Engineer: The target is large ribosomal subunit protein bL21 from Actinomycetota: MYAIVRSGGRQEKVAVGDTVVMDRQSAELGSNISLPALLVVENGKVTHDAATLSATKVTAEVVSHDRGPKIKIQHYRNKTGYKRRLGHRQELTTVRVTDIKVGK

The starting nanobody, numbered sequentially, is: QVQLQESGGGLVQAGGSLRLSCAASGGTDSLYTLAWFRQAPGKAREFAAGILVRSGVTDYEDSVKGRFTISRDNAKNTMYLQMNSLKPEDTAVYYCAARGPGGFFRMKDAEHYDYWGKGTQVTVSS

Folding the sequences together gives this model.
């Protein structure tokens, strides 16, 4: 069984036991977060009706918070009239998917 | 550009052990996730093990849990895969893979890795 969840402009597959990295979440280590499901596949059956999905819960436990390596971001500034690259470390959260409950 | 080079493959009898190495060079300070994937003849490439370089969080494919251990030597920019209790089913080309941070991703999704080594053959005889 797996679910498709939306993260930004992308759709990503998750299943129980998966390790997933995402943008920093405010939740504390060891706490749970919920991921909104777009569809669920169970034993080859696809569920995408709105009522079942609104009752479906994808639960993940926060395993770590950290920062990624420095990345270069090209930034345009109208007031200064020039482009420059800024150093940035992305703040990240790693979770482990612990449960997918299909709504009734 | 990041370059990855695998080594340590070979022929081993069932029940034996191998240690694979993946040396990384060129811009390695941008890397966030390292992983091993494997591809048996006629099959799709599949995740074996992965590690986040900063937190040390690891994950493993179920069929290798307890037998394989991923690790990293930060000083040498080298990732290792210790493979114990090898089975004929572990026969495959083993690839190291790497990516930077960013976005939402599953550690085991090969599509999210930007850099790949050329692979090293592991053959487990019965």
């Amino acid at each position: 069984m797996y679910a498709i969840v939306r993260s930004g402009g992308r759709q990503e597959k998750v299943a129980v036991g998966d390790t997933v990295v995402m943008d920093r979440q405010s939740a504390e280590l060891g706490s749970n977060i919920s991921l909104p499901a777009l569809l669920v596949v169970e034993n080859g059956k696809v569920t995408h009706d709105a009522a079942t999905l609104s009752a479906t819960k994808v639960t993940a436990e926060v395993v770590s918070h950290d920062r990624g390596p420095k990345i270069k971001i090209q930034h345009y500034r109208n007031k200064t009239g020039y482009k420059r690259r800024l150093g940035h470390r992305q703040e990240l959260t790693t979770v482990r998917v612990t449960d997918i409950k299909v709504g009734k | 550009q990041v370059q990855l080079q695998e080594s340590g493959g070979g022929l081993v009898q069932a029940g034996g052990s191998l240690r694979l190495s993946c040396a990384a060079s060129g811009g390695t300070d941008s890397l966030y996730t390292l992983a091993w994937f494997r591809q048996a003849p006629g099959k799709a490439r599949e995740f074996a093990a992965g590690i986040l370089v900063r937190s040390g969080v690891t994950d493993y494919e179920d069929s290798v849990k307890g037998r394989f251990t991923i690790s990293r030597d930060n000083a040498k920019n080298t990732m290792y895969l210790q493979m114990n209790s090898l089975k004929p089913e572990d026969t495959a080309v083993y690839y190291c893979a790497a990516r930077g941070p960013g976005g939402f991703f599953r550690m085991k999704d090969a599509e999210h890795y930007d850099y790949w080594g050329k692979g090293t053959q592991v053959t487990v005889s019965s």

Analyst: Every binding outcome here is computed from predicted structures, and nothing is measured.

Engineer: The first round mutates the binder's R to Y at position 106. The arginine lies against target K13 and forms a salt bridge with target D18. Is binding impaired?

Analyst: Yes, predicted binding is severely impaired, and no reliable pose emerges. Tyrosine has no positive charge to pair with D18, which may explain the loss.

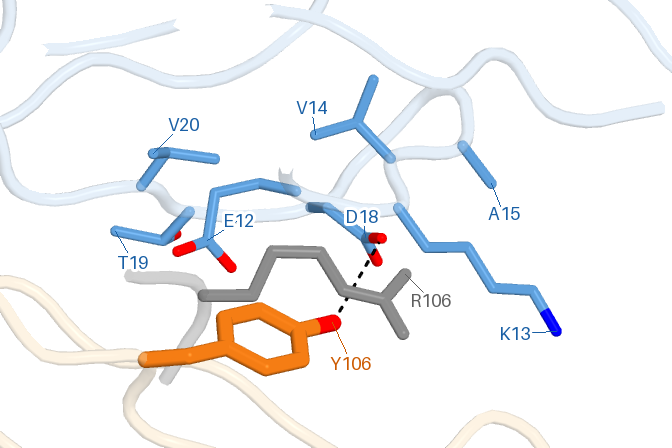
R to Y at position 106, with the old side chain gray, the new one orange, and target residues including K13 and D18 blue. In every panel, a dashed line is a polar contact in that particular model; some don't hold up in repeat predictions, and the text doesn't count them.

Engineer: Take F to K at position 104, where the ring contacts target V5, S7, E12, V14, V20 and M22. Is that a stronger or weaker candidate?

Analyst: Far weaker, by prediction, with no dependable pose. This largely hydrophobic patch probably resists burying a charge.

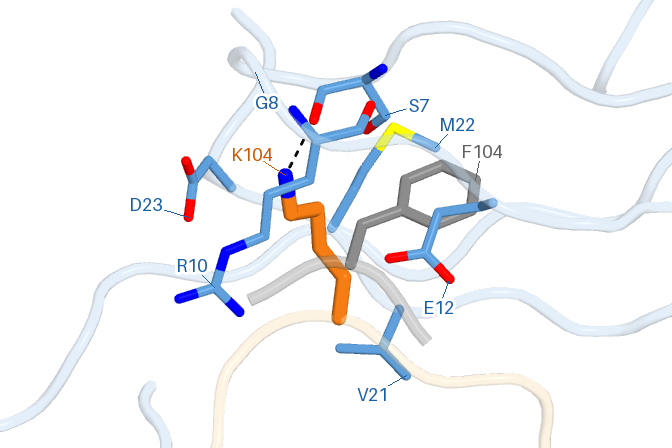
F to K at position 104, near target S7, E12 and M22.

Engineer: Consider L to E at position 31 with Y to L at position 32. L31 grazes target P69, while Y32 contacts target V21, G68, P69 and L92 and hydrogen-bonds to D66. Would these hurt the grip?

Analyst: Yes, modelled binding weakens sharply, leaving no trustworthy pose. Losing the broad ring is a plausible cause, but the new charge could also contribute.

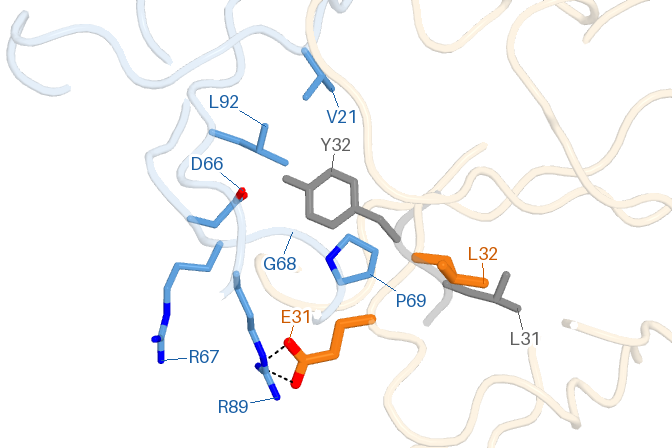
L to E at position 31 and Y to L at position 32, near target D66 and P69.

Engineer: Can I order F to I at position 104 with M to I at position 107 without losing binding? F104 covers the hydrophobic patch, and M107 rests on target T19, pairing backbones with it.

Analyst: Yes, binding is expected to hold steady, so the baseline stays. I104 keeps target E12, V20 and M22 and adds R10, while I107 retains both T19 interactions. Hydrophobic substitutes apparently suffice.

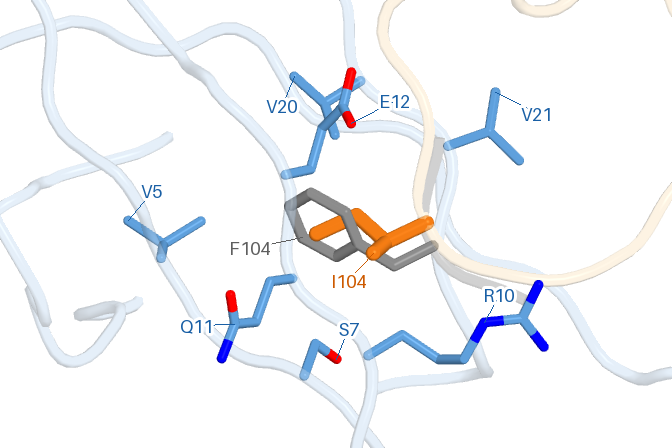
F to I at position 104, near target R10, E12 and V20.

Engineer: Binder R54 hydrogen-bonds to target R67's backbone, touches G68 and sits near the like-charged R89. True or false: R to N at position 54 costs binding.

Analyst: False; predicted binding is retained, and the baseline stands. Asparagine keeps the hydrogen bond, suggesting arginine's length is dispensable.

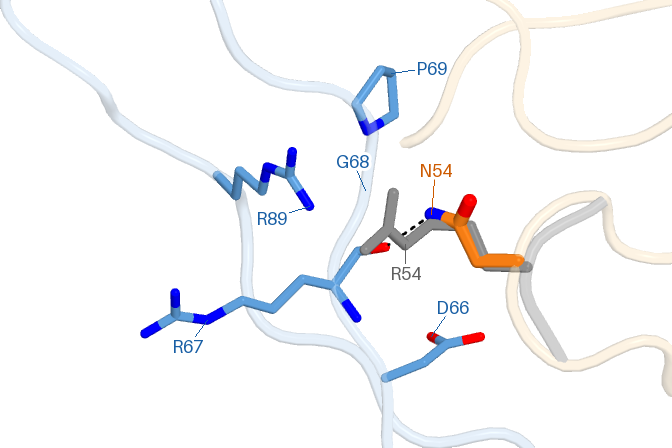
R to N at position 54, near target R67, G68 and R89.

Engineer: Is binding impaired by G to A at position 103 with K to R at position 108? G103 skims target V21, M22, D23 and Q90, and K108 forms a salt bridge with target D18.

Analyst: Not at all; predicted binding is enhanced, and both mutations enter the baseline. A103 settles against target M22 and D23, and binder F104 gains a backbone hydrogen bond with target V21, though R108 loses the salt bridge. A snugger loop may explain it, but neither mutation earns credit alone.

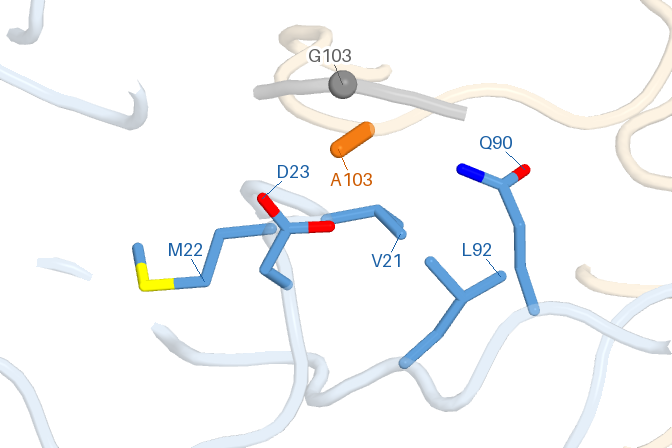
G to A at position 103, near target M22 and D23.

Engineer: Binder L52 rests on target V21 and T94. Would L to F at position 52 be stronger or weaker?

Analyst: Much weaker, the prediction says. The ring additionally reaches target T19, but binder M107 loses its packing there, and F104 loses its new backbone bond. The bulk probably disturbs the neighboring CDR3 loop.

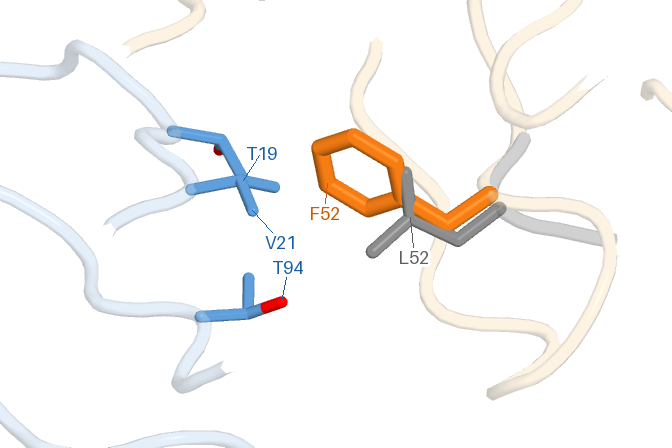
L to F at position 52, near target T19, V21 and T94.

Engineer: Would G to T at position 102 with A to N at position 103 hurt the grip? G102's backbone hydrogen-bonds to target Q90, and A103 contacts target M22 and D23.

Analyst: No, modelled binding holds level, leaving the baseline unchanged. The Q90 bond and F104's backbone bond disappear, while N103 pairs backbones with D23, perhaps compensating.

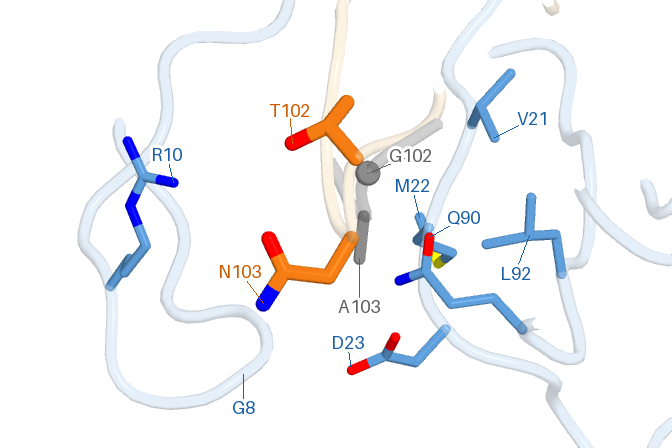
G to T at position 102 and A to N at position 103, near target D23 and Q90.

Engineer: Binder D29 only brushes target P69. Can I safely order D to S at position 29?

Analyst: Yes, expected binding is about the same, so the baseline keeps aspartate. Serine is equally peripheral, which probably explains the indifference.

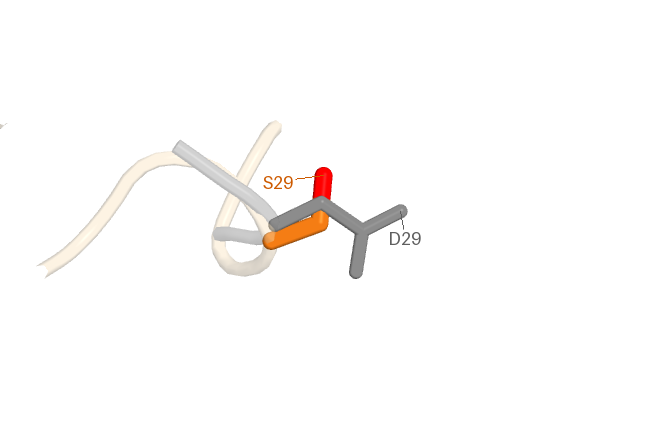
D to S at position 29, with no target residue close enough to draw.

Engineer: Binder Y32 spans target V21, D66, G68, P69 and L92, and F104 covers the hydrophobic patch. True or false: Y to I at position 32 with F to Y at position 104 costs binding.

Analyst: True, computed binding drops. I32 keeps only P69 and L92, and Y104 loses target V5, V14 and the backbone bond to V21. Thinner packing at either site could be responsible.

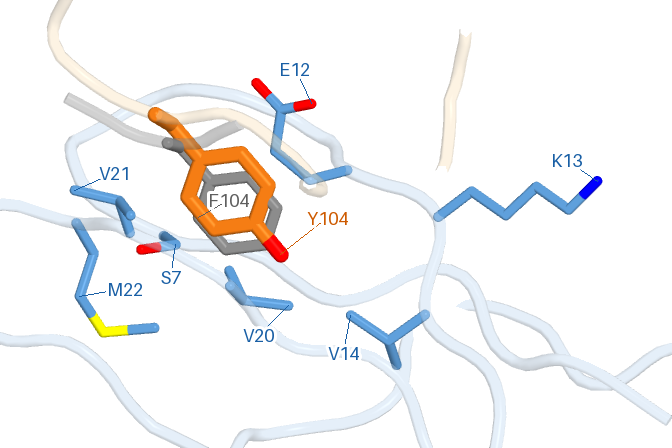
F to Y at position 104, near target E12, V14 and V20.

Engineer: Y32 hydrogen-bonds to target D66, and M107 lies along target T19. Is binding impaired by Y to F at position 32 with M to V at position 107?

Analyst: No, it is preserved in the prediction, and the baseline stays. F32 loses that bond and target P69 but keeps the other packing, while V107 holds T19. The ring seems to matter more than its hydroxyl.

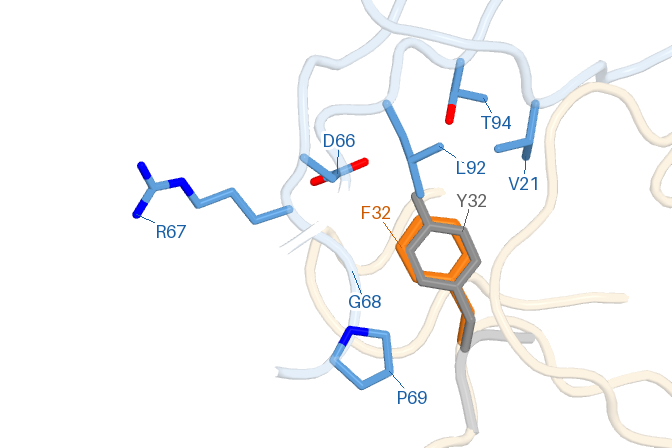
Y to F at position 32, near target V21, D66 and L92.

Engineer: Binder S30 grazes target P69, and G102 bonds to target Q90. Is S to D at position 30 with G to R at position 102 stronger or weaker?

Analyst: Weaker, as modelled. D30 remains marginal, and R102 loses the Q90 bond. Threonine also loses it without a net penalty, but here no new backbone bond compensates. That may matter, though either mutation could be responsible.

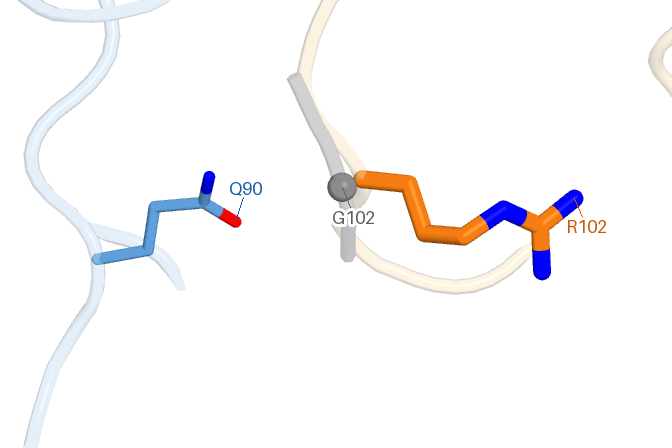
G to R at position 102, near target Q90.

Engineer: Binder F105 lies against target V21 and pairs backbones with it. Would F to Y at position 105 hurt the grip?

Analyst: No, it improves the predicted grip and joins the baseline. Y105 keeps both interactions. Binder A103 gains a backbone bond with target D23 as F104 loses its own with V21, and binder P101 trades target I71 for L92. The hydroxyl has no evident partner, so the benefit may be indirect.

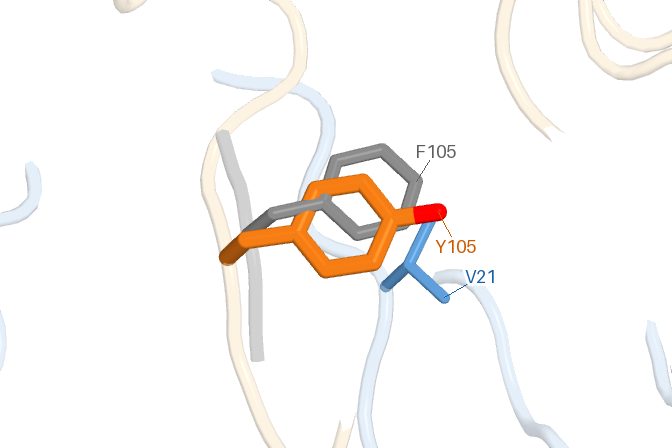
F to Y at position 105, beside target V21.

Engineer: Can I order R to N at position 54 with S to R at position 55 without losing binding? R54 contacts target R67 and G68, while S55 hardly reaches target S64 and D66.

Analyst: Yes, binding is predicted to improve, and both carry forward. N54 touches D66, while R55 contacts S64, forms a salt bridge with D66 and hydrogen-bonds to target H65's backbone. Since N54 alone is neutral on an earlier baseline, a long, positive side chain at 55 probably helps.

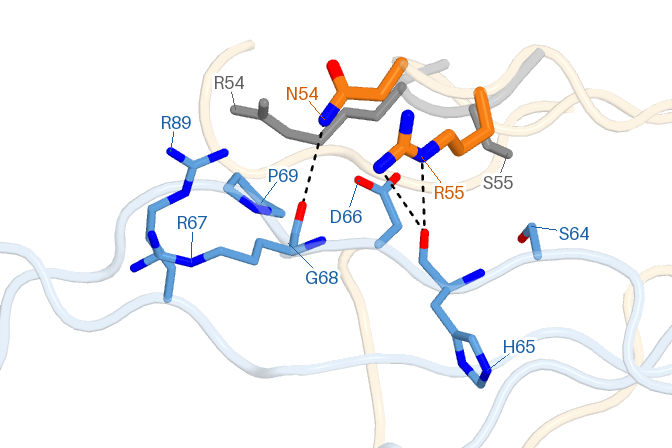
R to N at position 54 and S to R at position 55, near target S64, H65 and D66.

Engineer: S30 skims target P69, and Y105 pairs with target V21. True or false: S to K at position 30 with Y to W at position 105 costs binding.

Analyst: True, predicted binding falls. Both positions keep their contacts, but binder L52 loses target V21, and A103's backbone bond moves from target D23 to R10. The larger ring may unsettle its neighbors, though lysine's role is unresolved.

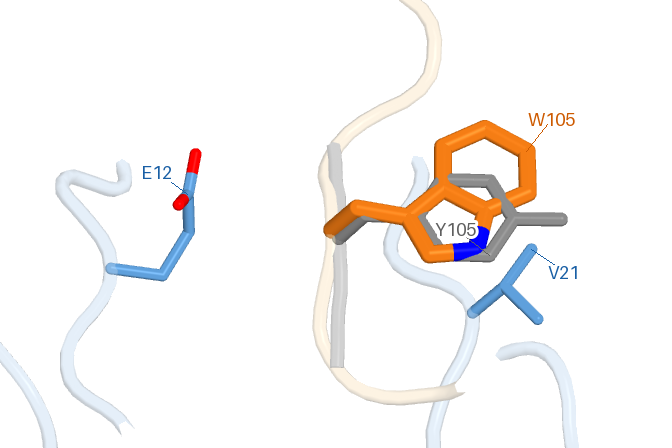
Y to W at position 105, near target E12 and V21.

Engineer: Is binding impaired by Y to R at position 32 with R to Y at position 106? Y32 covers the surface around target D66. R106 now contacts target V14, K13's backbone and, through a salt bridge, D18.

Analyst: Yes, computed binding is badly impaired, with no credible pose. Y106 alone is similarly damaging on the starting design, so this says little about R32.

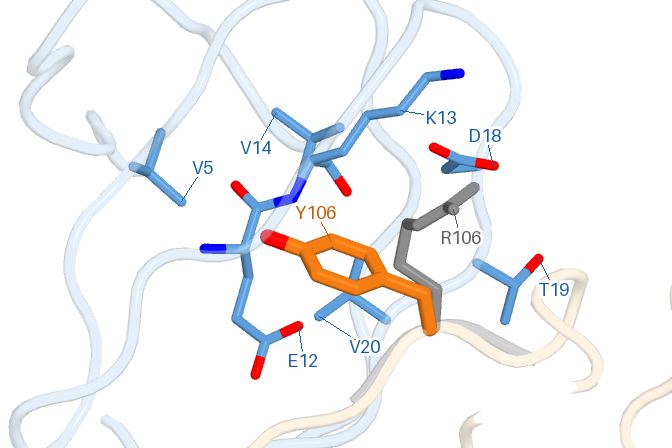
R to Y at position 106, laid onto the earlier design's pose near target K13, V14 and D18.

Engineer: Binder R55 forms a salt bridge with target D66, and D59 forms one with target R96 while hydrogen-bonding to T19. Is R to K at position 55 with D to H at position 59 stronger or weaker?

Analyst: Neither; it is predicted to be about equivalent, so the baseline stands. Both bridges vanish, but K55 still contacts target S64 and D66, and H59 keeps the T19 bond. A new bridge from binder R108 to target D18 may compensate.

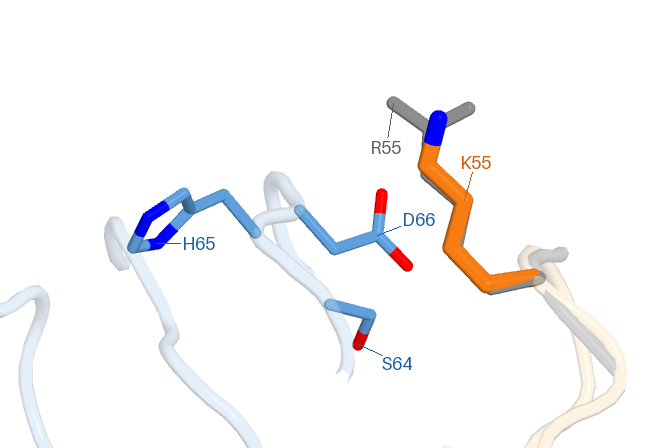
R to K at position 55, near target S64, H65 and D66.

Engineer: Which design is best overall?

Analyst: The one carrying N54, R55, A103, Y105 and R108, which has a confidently modelled interface and far better predicted binding than the start: QVQLQESGGGLVQAGGSLRLSCAASGGTDSLYTLAWFRQAPGKAREFAAGILVNRGVTDYEDSVKGRFTISRDNAKNTMYLQMNSLKPEDTAVYYCAARGPGAFYRMRDAEHYDYWGKGTQVTVSS

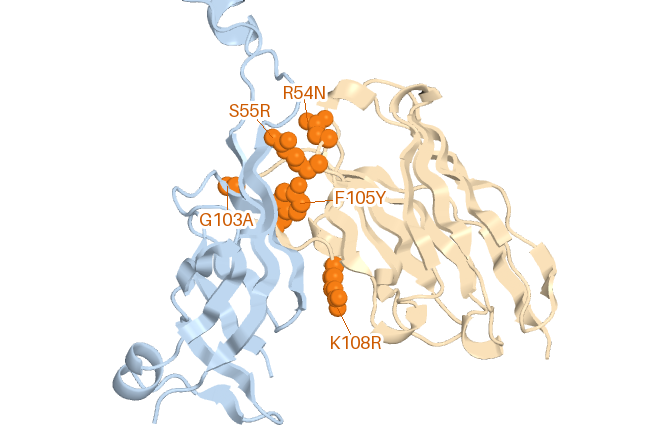
The final complex, with the target pale blue, the binder pale orange and side chains differing from the start as orange spheres.

Engineer: What does this target want from a binder?

Analyst: The predictions favor a CDR3 whose backbone at 103, 105 and 107 pairs with target D23, V21 and T19. They favor a hydrophobic side chain at binder position 104, tyrosine at 105, and arginine at 106 facing target D18, while 107 accepts methionine, isoleucine or valine. Elsewhere they prefer leucine at 52 and, judging from paired mutations, an aromatic ring at 32 and a long, positive residue at 55 near target D66.

They argue against lysine at 104, tyrosine at 106 and phenylalanine at 52. Less certainly, they also disfavor aliphatic residues at 32, arginine at 102 and tryptophan at 105.